Biochemist: The target is the lysozyme inhibitor LprI-like N-terminal domain-containing protein from Advenella kashmirensis: MVFAYPGNESYAATQGDMNQAANTDYKKADARLNKVYREVLNKLEASQKTDLKAAQNAWIQYRDLDCKFQSSGAQGGSIQAMLVAGCLTDKTKARADELNTLLQCQEGDVSCVTAP

The starting binder is a nanobody, numbered sequentially along its chain: QVQLVETGGGLVQAGGSLRLSCAASGRTSGIHVIAWFRQAPGTEREFVALIMSLGITGYADSVKGRFVISRDNDKNMAYLQMNSLKSEDTAIYYCGAAEIQFGFDDYLTDDVDYWGQGTQVTVSS

Where do they meet?

Structural biologist: On the target's helices, which offer greasy patches around Y26, I60 and L88 among charged residues such as D30, R38, K53 and D64. All structures and shifts in binding here are computed, not measured. Each step alters the template, the best design so far.

Biochemist: Binder I100 rests against target K53, Q56 and N57, while binder D111 forms a salt bridge with R38. Does I100→P + D111→E disrupt association?

Structural biologist: Yes, severely, in the prediction. No reliable pose emerges. Proline may distort CDR3, but neither change is isolated.

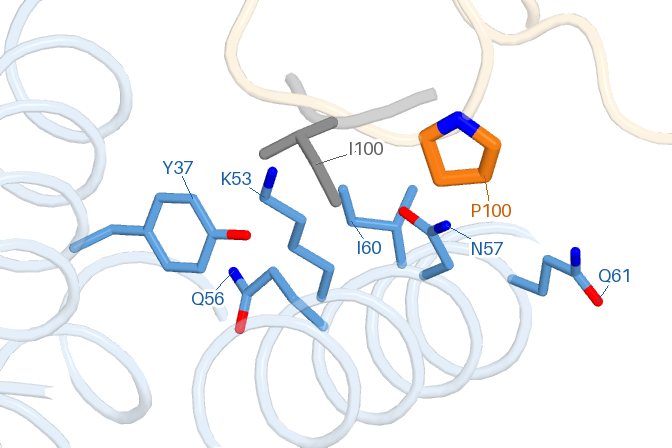
I100→P near target K53, Q56 and N57, with the old side chain gray, the new one orange and target residues blue. Here and below, any dashes link polar atoms that lie close in one sampled model; a bond that most other predictions lack is treated as absent in the text.

Biochemist: Binder H32 touches I60 and hydrogen-bonds to D64. Which way would H32→V + I100→R move binding?

Structural biologist: Sharply downward, as modelled, with no dependable pose. Valine cannot make that hydrogen bond, and arginine brings positive charge near K53; either could contribute.

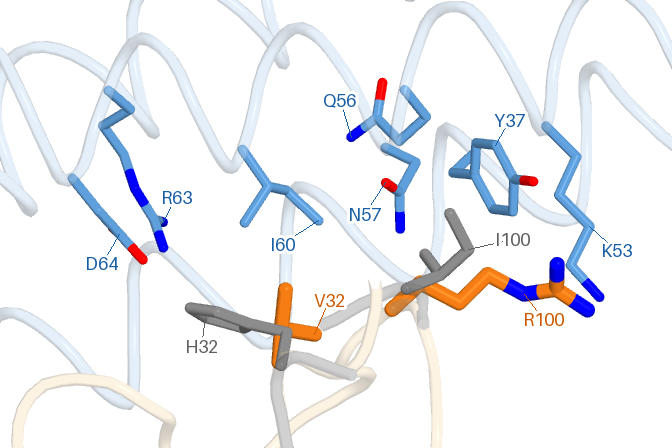
H32→V + I100→R overlaid on the template's pose, near target K53, I60 and D64.

Biochemist: Does D111→Y alone, replacing R38's partner, weaken or strengthen binding?

Structural biologist: It weakens predicted binding greatly, leaving the pose uncertain. Tyrosine lacks the negative charge that presumably holds R38.

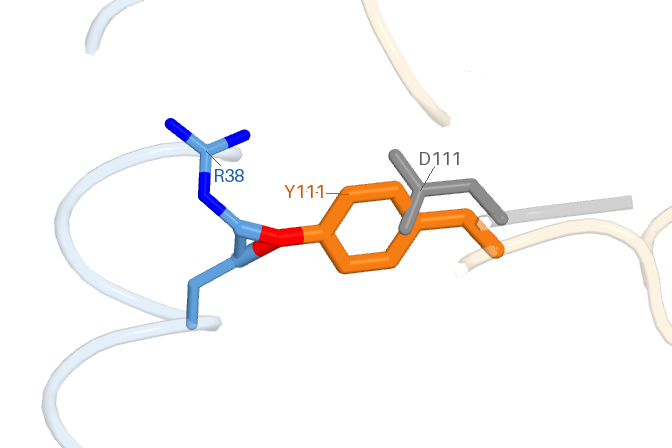
D111→Y near target R38.

Biochemist: Binder I56 lies against N23 and Y26. How does I56→L + D111→N affect the favourability of binding?

Structural biologist: The computed favourability goes down, and no convincing pose appears. Asparagine keeps aspartate's size without its charge, again suggesting that the salt bridge matters, though leucine may share responsibility.

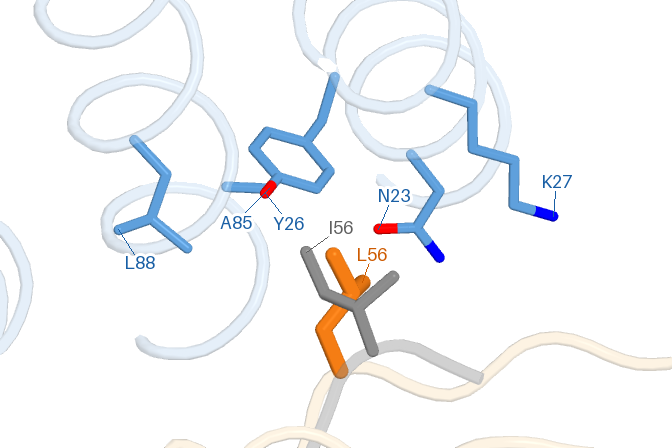
I56→L near target N23, Y26 and L88.

Biochemist: Binder T57 makes a backbone hydrogen bond to K27. Does T57→E + I100→F, which also replaces that packed isoleucine, enhance affinity?

Structural biologist: No, predicted affinity is diminished, without a trustworthy pose. Phenylalanine may fit poorly there, but I100 is never changed alone.

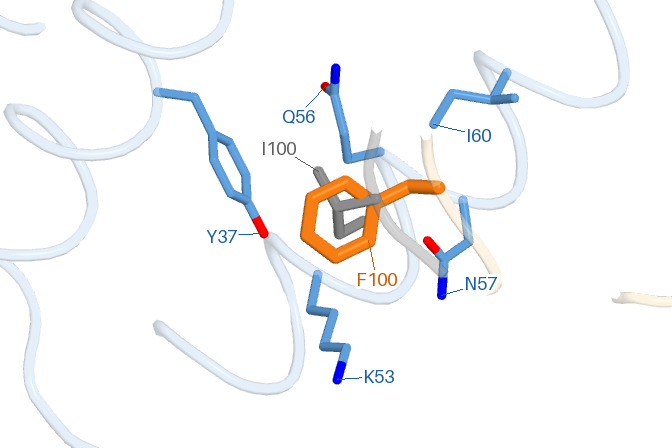
I100→F near target Y37, K53, Q56 and N57.

Biochemist: Binder A98 has no lasting target contact. Does T57→S + A98→L, trimming the residue bonded to K27, disrupt association?

Structural biologist: No, modelled association is essentially unaffected. S57 keeps the bond, as a backbone contact would allow, and L98 makes no stable contact. Binder Q101 loses its backbone hydrogen bond to N34. The template stays.

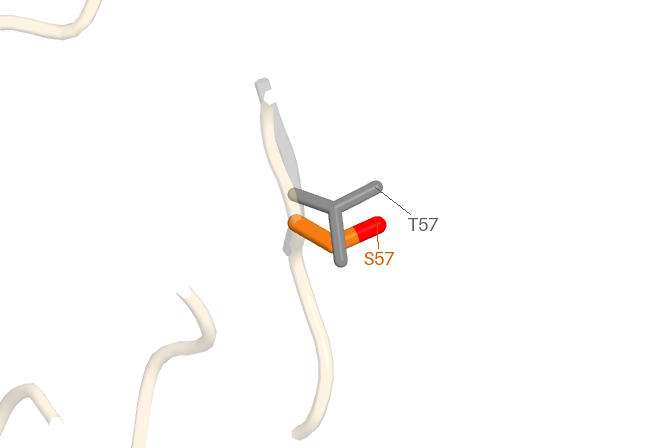
T57→S, with no target residue close enough to draw.

Biochemist: In what direction would H32→D, at the contact with I60 and D64, move binding?

Structural biologist: Steeply downward, by prediction, with the pose unresolved. Aspartate probably repels D64 and covers I60 less well than a ring.

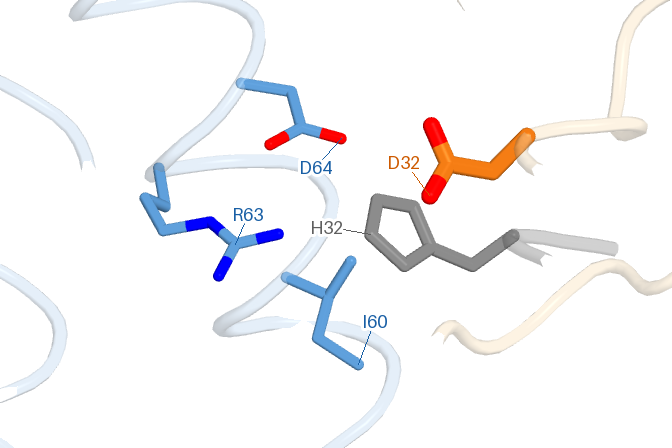
H32→D near target I60, R63 and D64.

Biochemist: Binder G30 only grazes N57 and Q61, and binder S53 hydrogen-bonds to D64. Does G30→N + S53→H weaken or strengthen binding?

Structural biologist: It strengthens predicted binding, and this becomes the template. N30 hydrogen-bonds to Q61 and makes a backbone bond to N57, while H53 just brushes D64. Binder D106 gains a salt bridge with R38, and Q101 loses its N34 bond. Asparagine's amide plausibly suits those polar neighbours, but the credit belongs to the pair.

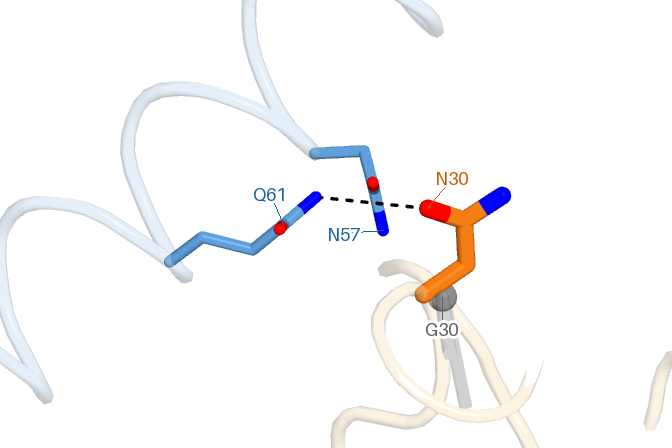
G30→N near target N57 and Q61.

Biochemist: Binder Q101 now leans on Y37, and N30 holds N57 and Q61. What does N30→L + Q101→D do to the favourability of binding?

Structural biologist: It goes down in the model. L30 keeps the backbone bond but loses Q61. D101 bonds to Y26 and pairs with R63, yet sits near the target's negative D30. Binder H32 gains hydrogen bonds to R63 and D64, and binder E99 meets K53. Repulsion and the lost bond may outweigh those additions.

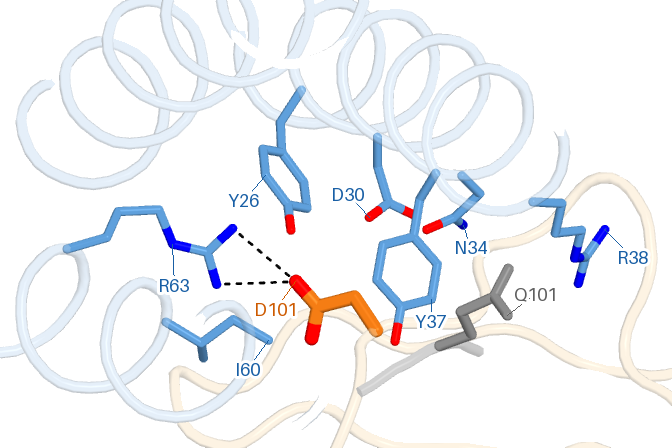
Q101→D near target Y26, D30, Y37 and R63.

Biochemist: Binder F102 and G103 both skim D30 and N34. Does F102→L + G103→E improve affinity over the template?

Structural biologist: No, expected affinity is greatly diminished, and no pose is convincing. Such light contacts explain little. Glutamate might repel D30, or the loop may need glycine's flexibility.

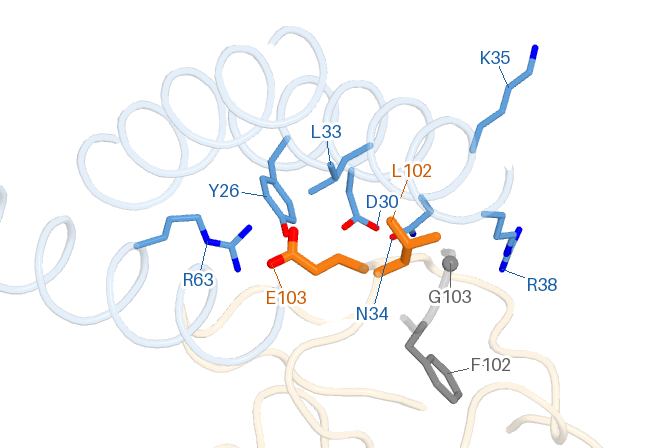
F102→L + G103→E overlaid on the template's pose, near target D30 and N34.

Biochemist: With Q101 against Y37 and D106 paired with R38, does Q101→W + D106→Q disrupt association?

Structural biologist: Yes, predicted association is badly disrupted. W101 makes a backbone bond to N34, Q106 has no persistent contact, and binder N30 and E99 lose their backbone bonds to N57. Added bulk, lost charge or both may shift the loops.

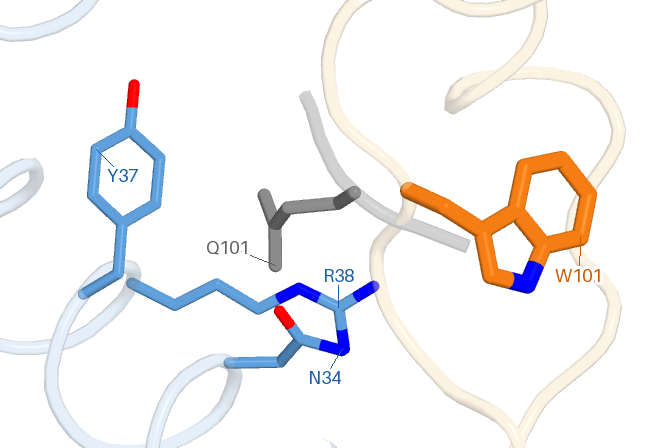
Q101→W near target N34, Y37 and R38.

Biochemist: Binder M52 sits against Y26. Which way would M52→Q move binding?

Structural biologist: Upward, as computed, giving a new template. Q52 still presses on Y26 and adds a hydrogen bond to it. Glutamine has roughly methionine's reach with a polar tip, which likely suits tyrosine's combination of ring and hydroxyl.

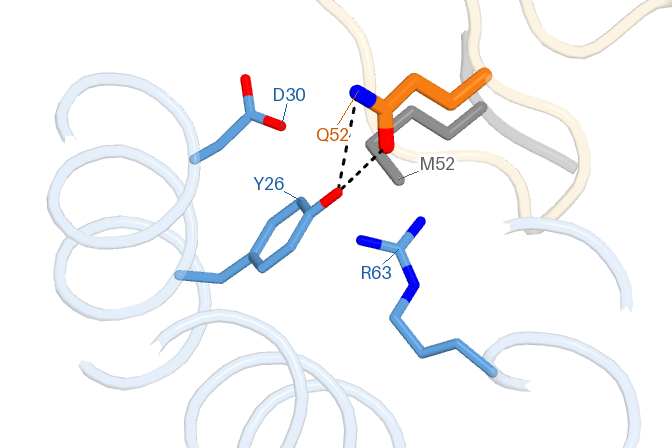
M52→Q near target Y26, D30 and R63.

Biochemist: Binder D113 forms a salt bridge with K53. Does D113→W weaken or strengthen binding?

Structural biologist: It weakens modelled binding greatly, and the pose becomes unreliable. A bulky neutral ring presumably cannot replace lysine's acidic partner.

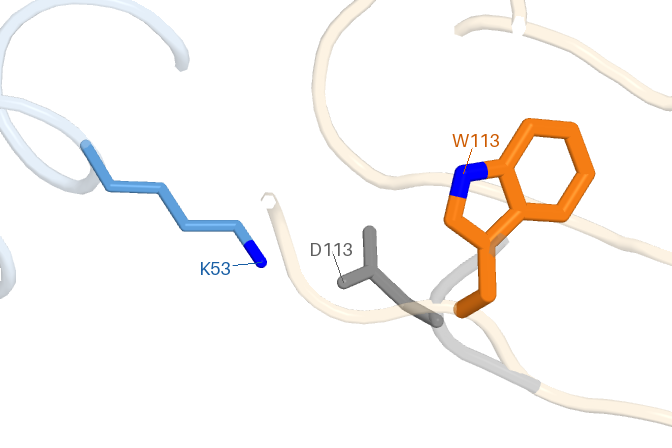
D113→W overlaid on the template's pose, near target K53.

Biochemist: Binder I56 now contacts Y26. How is the favourability of binding affected by I56→Y?

Structural biologist: It is about unchanged in the prediction, so the template stands. Y56 reaches A85 and L88 as well as Y26, but N30 loses its bond to Q61. The two effects may cancel.

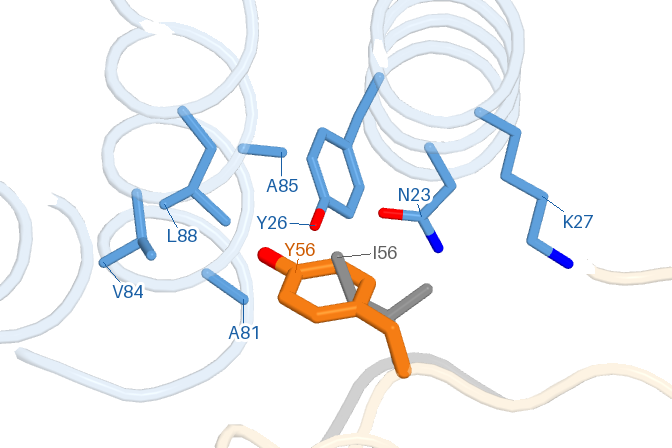
I56→Y near target Y26, A85 and L88.

Biochemist: Binder S29 scarcely reaches Q61, and binder L54 nestles against D64 and L88. Does S29→H + L54→Y enhance affinity?

Structural biologist: No, predicted affinity is much diminished. H29 remains marginal. Y54 hydrogen-bonds to D64's backbone and contacts D64, K68 and V84, but leaves L88. The ring may fit less well than leucine, though the contacts don't explain so large a drop.

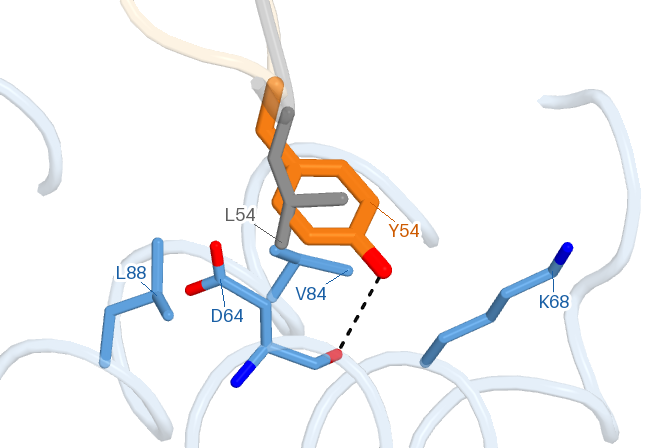
L54→Y near target D64, K68, V84 and L88.

Biochemist: Does L54→F + D111→E, at the D64 and L88 patch and the R38 bridge, disrupt association?

Structural biologist: Yes, computed association is disrupted. Yet F54 touches D64, K68, V84 and L88, E111 keeps the bridge, and Q101 gains a hydrogen bond to Y26. The contacts don't account for the loss; both larger side chains may simply fit less comfortably.

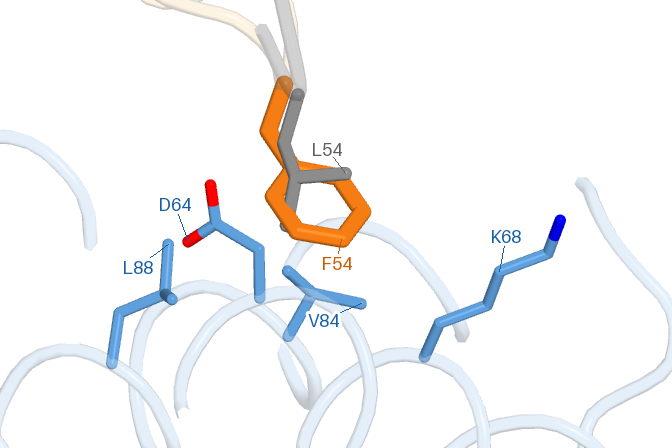
L54→F near target D64, K68, V84 and L88.

Biochemist: Which design is best overall?

Structural biologist: The one carrying G30→N + M52→Q + S53→H. Its predicted binding is far better than the start's, with moderate confidence in the interface: QVQLVETGGGLVQAGGSLRLSCAASGRTSNIHVIAWFRQAPGTEREFVALIQHLGITGYADSVKGRFVISRDNDKNMAYLQMNSLKSEDTAIYYCGAAEIQFGFDDYLTDDVDYWGQGTQVTVSS

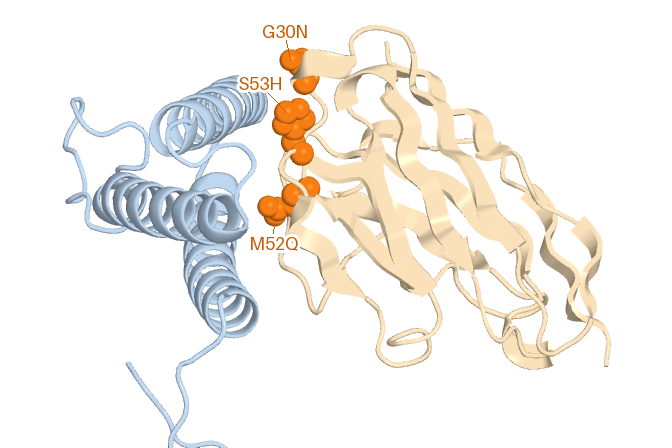
The final complex, target pale blue and binder pale orange, with side chains that differ from the start as orange spheres.

Biochemist: So what does this target want from a binder?

Structural biologist: The predictions favor aspartates at binder 111 and 113, facing R38 and K53, and glutamine at 52, against Y26. They favor histidine at 32, over I60, and asparagine at 30, bonded to N57 and Q61, although that gain comes together with H53.

Binder L54 and I100 supply aliphatic packing, F104 covers Y26, K27 and D30, and T57 and E99 make backbone bonds. Position 56 accepts isoleucine or tyrosine, and 57 tolerates serine.

The models argue against bulky neutral replacements for those two aspartates, and against an acid at 32, near D64. Less certainly, since these come from paired changes, they disfavor acids near the target's D30, rings at 54 and replacing I100. Extra contacts alone do not guarantee better predicted binding.